# Side-chain replacements in a minibinder against a Lactobacillus DUF4145 domain-containing protein

Target sequence: MAELNFNYLKNNSIFASEYKPANKLLKLYNLEYYREVMINARLLAENIVKKIFDLENLNKYYPLTNGEERRTLRSNTKYLQTELDYPLSIINLLNEVRRFGNDAVHDQNYKFSKGQAWRAICDINDIFVFILNTYTDKKLYYMRPDIAMDAASNKRYNKRNIINSPKKLAIKKHHSEVSQARELVKNKKKHHFSSRLKKFLRKK

Starting binder sequence: MEGLSEEEMEQLFRMFYSFMKDLAEVLLAAGFSDPVILSVVRIELREFMREFGLDEGERGYRLFFRVRYNIRLFLEENS

The target is a DUF4145 domain-containing protein from Lactobacillus, and the binder is a 79-residue, three-helix minibinder. At the start, binder helix 1 and part of helix 2 lie against the target's C-terminal region, where hydrophobic V185, F193, L197 and F200 sit among basic residues. Helix 2 also reaches target Y61 and D85, while helix 3 meets target E56, L84, Y86 and the stretch around T134.

All structures and outcomes here are computed rather than measured, with each effect derived by comparing predicted interfaces. Every round makes replacements in the working design, the best one so far, and is judged against it.

## Round 1: F19Y + L23Y + P35R

The predicted consequence of F19Y + L23Y + P35R is strengthened binding. On binder helix 1, Y19 keeps the ring contacts with target K189, K190 and F193 and adds a hydrogen bond to the K188 backbone. Binder Y23 retains target V185 but loses K188. On helix 2, the longer R35 reaches target H174 as well as Y61. These additions may outweigh the lost salt bridge between binder E44 and target K190. All three replacements are carried forward.

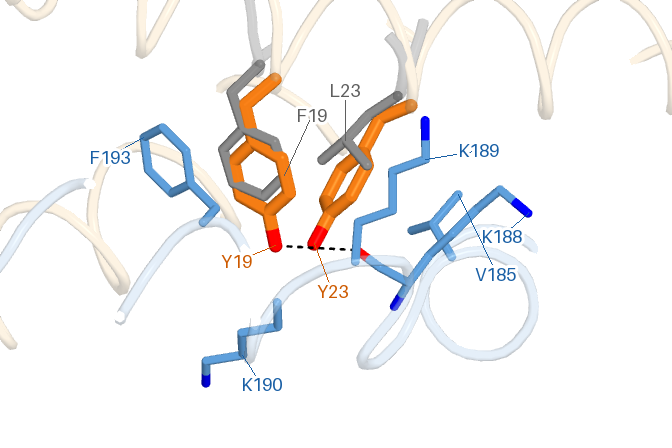
F19Y and L23Y beside target V185, K188 and F193, with old side chains in gray, new ones in orange and target residues in blue. These views use one predicted model apiece and draw its polar contacts as dashes; the text follows the consensus of the predictions, so the two can differ.

## Round 2: E51L + R62K + F65L

E51L + R62K + F65L has no appreciable effect on predicted binding. Leucine at 51, on helix 2, gives up a salt bridge to target K190. On helix 3, the smaller L65 loses target L84, Y86, P87 and F130, keeping T134 and gaining Y135. Binder K62 may compensate by hydrogen bonding to the target backbone at N133 as well as T136. The working design is unchanged.

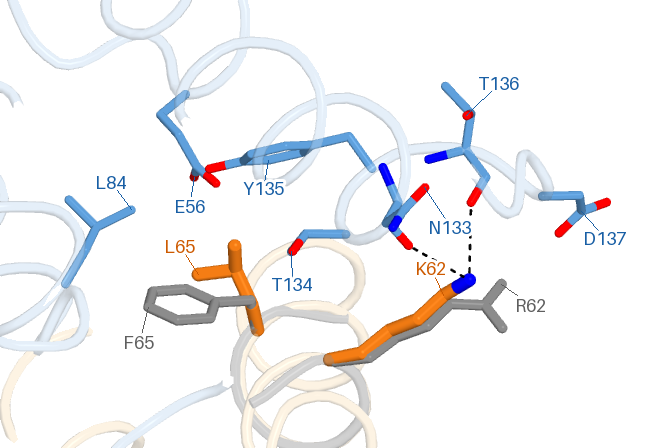
F65L and R62K with target L84, N133, T134, Y135 and T136.

## Round 3: E56Q + Y69R

E56Q + Y69R is predicted to make the working design a tighter binder. The contacts do not explain why: binder loop position 56 only grazes the target in either form, and R69 on helix 3 rests against target Y135 as tyrosine did. A more positive binder may suit the nearby acidic target residue E56. Both replacements are kept.

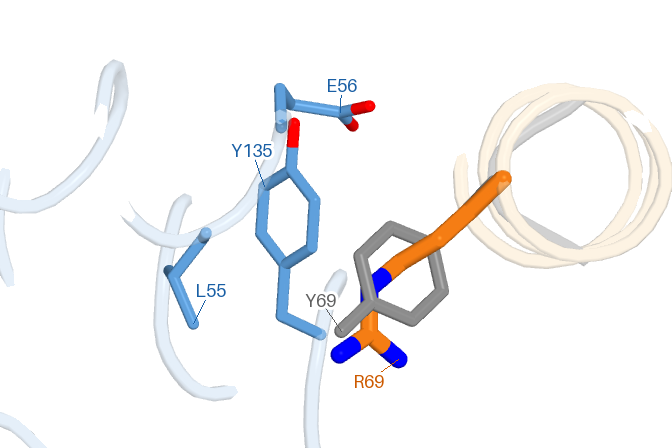
Y69R with target L55, E56 and Y135.

## Round 4: F16W + E44M + F52A

For the F16W + E44M + F52A variant, predicted affinity falls. Binder F52, on helix 2, spans target S194, L197, K198 and L201, whereas alanine reaches only L197. On the same helix, neutral M44 forfeits the salt bridge to target R182, and on helix 1, W16 keeps target F193 but loses L197. Reduced hydrophobic coverage is a plausible cause, though no replacement is isolated. The variant is discarded.

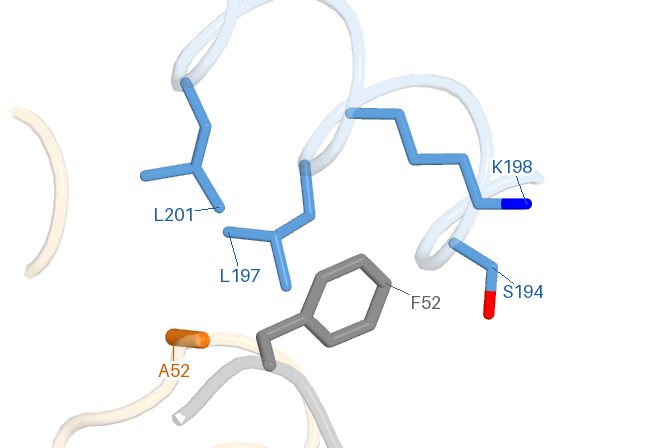
F52A with target S194, L197, K198 and L201.

## Round 5: A30V + L38K

Under A30V + L38K, modelled affinity moves downward. On helix 1, V30 gains contact with target L184, but binder V26 loses it. On helix 2, K38 still lies against target Y61, placing a charge where leucine offered a nonpolar surface. That change may be costly, as may the lost salt bridge from binder R68 to target E56, despite new bonds from R68 to the target backbone. Neither replacement is kept.

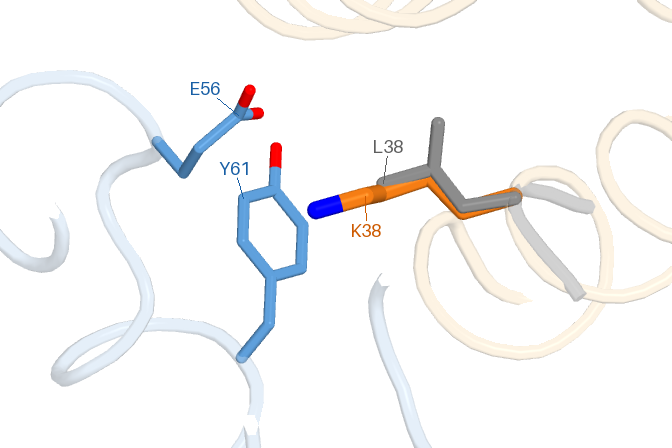
L38K with target E56 and Y61.

## Round 6: V40I + R50H + E51K

The computed consequence of V40I + R50H + E51K is weakened binding. All three lie on helix 2, and their contacts explain little. Isoleucine meets the same target residues as valine, V178, A181 and R182, while binder positions 50 and 51 remain peripheral. Binder R69 also loses target Y135. The working design stands.

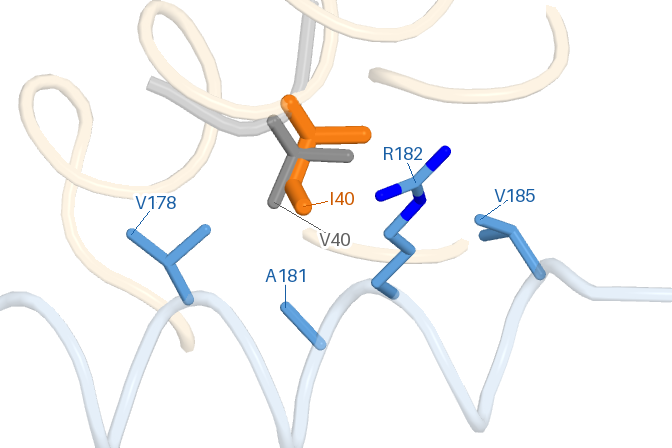
V40I with target V178, A181, R182 and V185.

## Round 7: D34E + E76D

D34E + E76D leaves predicted binding about the same. Both replacements alter length while conserving charge. On helix 2, E34 touches target Y61 as aspartate did. On helix 3, D76 keeps the hydrogen bond to that tyrosine and trades one with target N57 for a salt bridge to K60, apparently an even exchange. Neither is adopted.

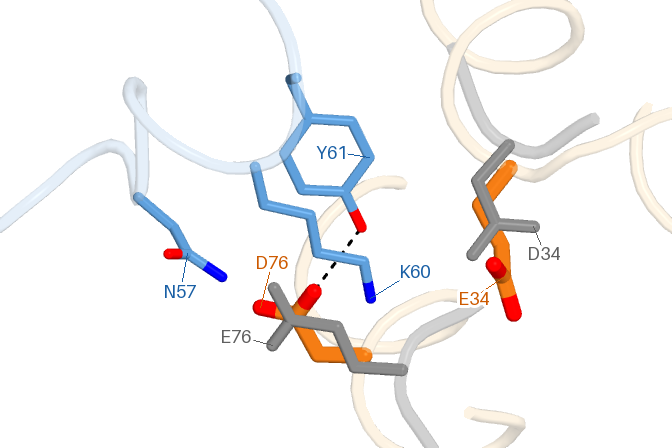
E76D and D34E with target N57, K60 and Y61.

## Round 8: Y19L + F65Y

Y19L + F65Y is expected to yield a tighter binder. On helix 3, Y65 preserves the ring contacts with target L84, Y86 and T134, adds Y135, and hydrogen bonds to the target backbone at L84, D85 and Y86. Its hydroxyl seems well suited to this polar edge of a hydrophobic patch. On helix 1, L19 retains only target F193, while binder Y23 takes over the bond to the target K188 backbone. Both replacements enter the working design.

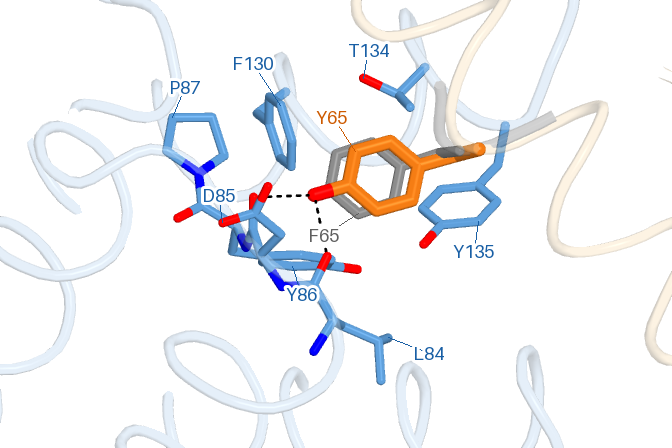
F65Y with target L84, D85, Y86, T134 and Y135.

## Round 9: G57D + R69H

For the G57D + R69H variant, computed affinity falls sharply. Direct contacts hardly account for this, since loop residue G57 and helix 3 residue R69 only skim the target. Aspartate may restrict a binder loop that needs glycine's flexibility, and histidine largely removes a positive charge near target E56. Elsewhere, binder R42 loses its salt bridge to target E83. The variant is set aside.

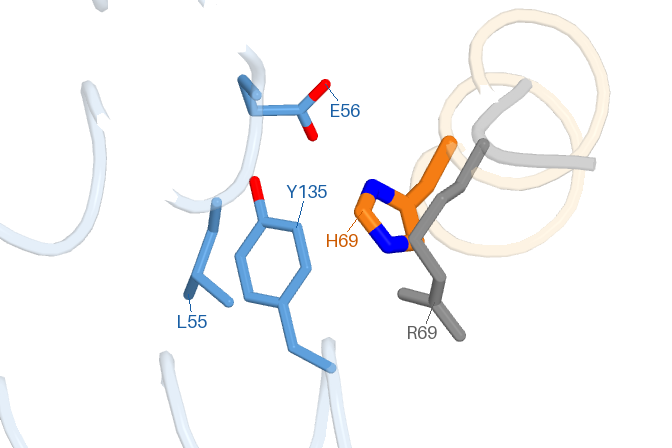
R69H with target L55, E56 and Y135.

## Round 10: F48W + L54F + E58N

Under F48W + L54F + E58N, predicted affinity scarcely moves. On helix 2, W48 adds target S194 and L197 to its contacts with K190 and F193. In the following loop, F54 exchanges target L197 for F200, and on helix 3, N58 shifts a hydrogen bond from target N133 to T134. The larger rings seem to fit without net benefit, and nothing is carried forward.

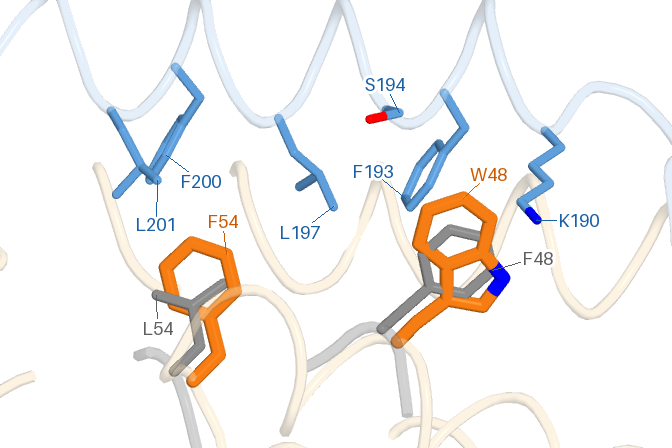
F48W and L54F with target K190, F193, S194, L197, F200 and L201.

## Round 11: L27I + L38M + Y65F

The modelled result of L27I + L38M + Y65F is weakened binding. Removing the hydroxyl at binder position 65 abolishes the hydrogen bonds to the target backbone at L84, D85 and Y86, consistent with their proposed value in round 8. However, I27 on helix 1 also loses target L184, and M38 presents a different shape to target Y61, so the cause is not isolated. The working design is retained.

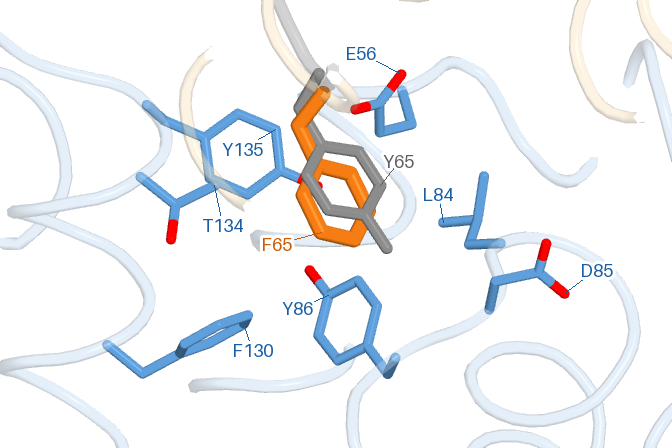
Y65F with target L84, D85, Y86, F130 and T134.

## Round 12: D34G + F64L

D34G + F64L greatly weakens predicted binding. Binder F64, on helix 3, lies against target D85, whereas leucine finds no stable partner. Binder position 34 has little contact either way, but glycine may loosen the start of helix 2. In keeping with that idea, binder R35 loses its bond to the target Y61 backbone, and binder R42 its packing against target L84 and D85. Both replacements are rejected.

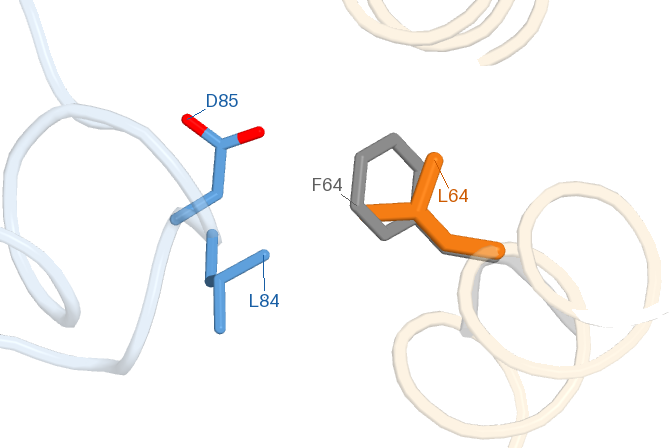
F64L with target L84 and D85.

## Round 13: L19I + E44M

L19I + E44M is predicted to make the binder neither tighter nor looser. On helix 1, I19 keeps target F193 and adds K189. Binder M44 exchanges the salt bridge to target R182 for nonpolar contact with V185. This tolerance suggests that the loss in round 4 owes more to F16W or F52A. The working design stays as it is.

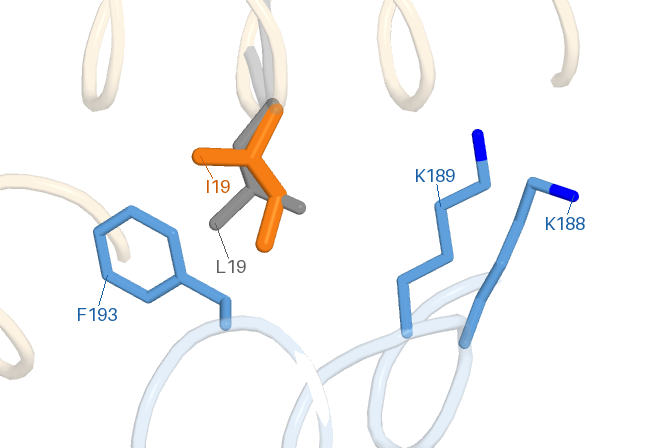
L19I with target K188, K189 and F193.

## Round 14: E8D + Y23L

For the E8D + Y23L variant, expected affinity stays level. On helix 1, D8 keeps target F200 and gains a salt bridge to K204. Binder L23 still covers target V185 and K188 but cannot make tyrosine's hydrogen bond to the backbone. Gain and loss may cancel, and neither replacement is adopted.

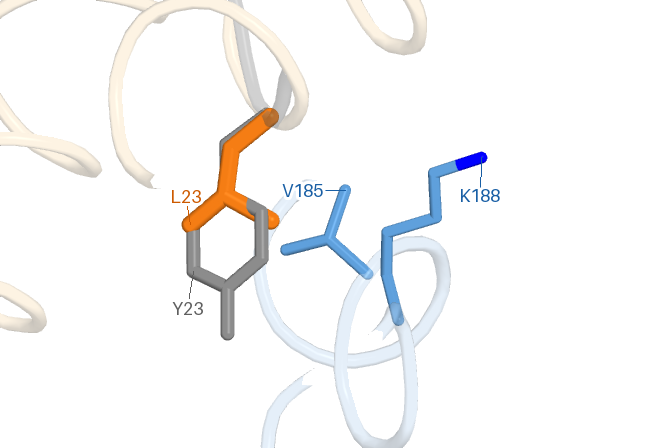
Y23L with target V185 and K188.

## Round 15: G3L + R72K

Under G3L + R72K, modelled affinity moves steeply downward. Binder position 3, in the N-terminal loop, remains marginal. On helix 3, R72 bonds to the target backbone at L55 and E56 and forms a salt bridge with the latter, whereas lysine keeps only packing against target E56 and Y61. Charge alone apparently cannot replace arginine's branched set of hydrogen-bond donors. Binder R42 and R46 also lose salt bridges, and the variant is dropped.

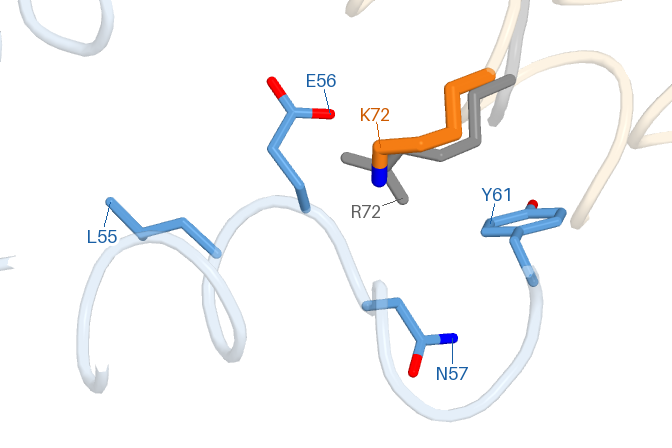
R72K with target L55, E56, N57 and Y61.

## Round 16: R46E + L54P

The predicted consequence of R46E + L54P is greatly weakened binding. On helix 2, E46 turns a salt bridge with target D85 into a close approach of like charges. Proline at binder loop position 54 abandons target L197 and L201, and binder F52 loses target S194 and K198. Repulsion and lost packing probably both contribute. Neither replacement is kept.

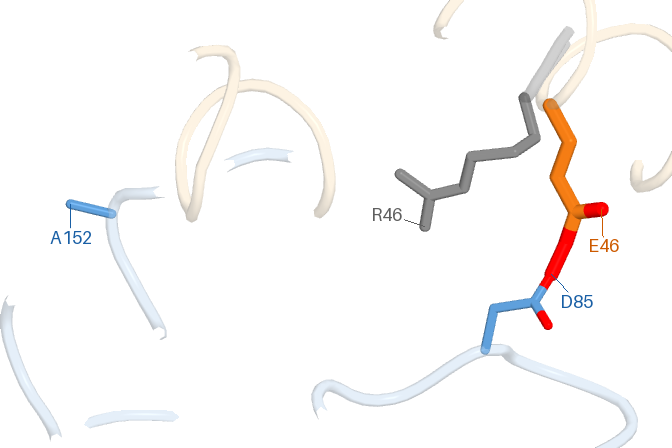
R46E with target D85 and A152.

## The final design: F19L + L23Y + P35R + E56Q + F65Y + Y69R

The best design comes from round 8, incorporates the surviving replacements of rounds 1 and 3, and is predicted to bind far better than the start, with a confidently modelled interface.

Final binder sequence: MEGLSEEEMEQLFRMFYSLMKDYAEVLLAAGFSDRVILSVVRIELREFMREFGLDQGERGYRLFYRVRRNIRLFLEENS

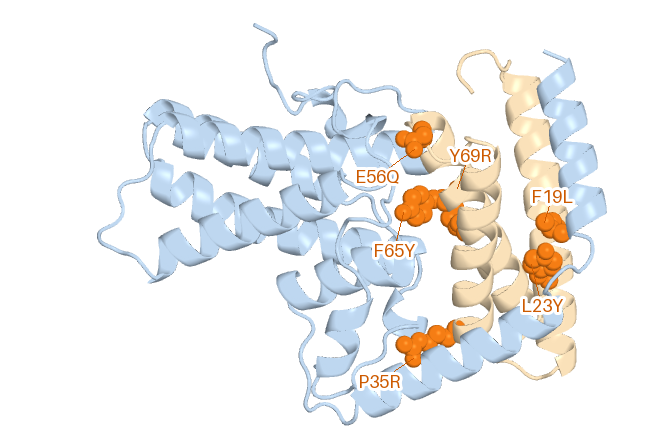
The final complex, with the target in pale blue, the binder in pale orange and side chains that differ from the start as orange spheres.

## What this target wants from a binder

Because replacements are tested in groups, preferences at single positions remain inferences. The predictions favor broad hydrophobic coverage of target F193, L197, F200 and L201, supplied by binder M15, F16, F48, F52 and L54. Around target L84 to Y86, they favor phenylalanine at binder position 64 and tyrosine at 65, whose hydroxyl reaches the backbone. The acidic target residues E83, D85 and E56 are matched by binder arginines at 42, 46, 68 and 72, with another nearby at 69.

Binder positions 8, 19, 23, 44, 48 and 76 appear to tolerate some variation, as does a larger hydrophobic residue at 54. The predictions argue against shrinking binder F52 or F64, reversing the charge at 46, substituting lysine for R72 or histidine for R69, and altering backbone flexibility through D34G, L54P or G57D.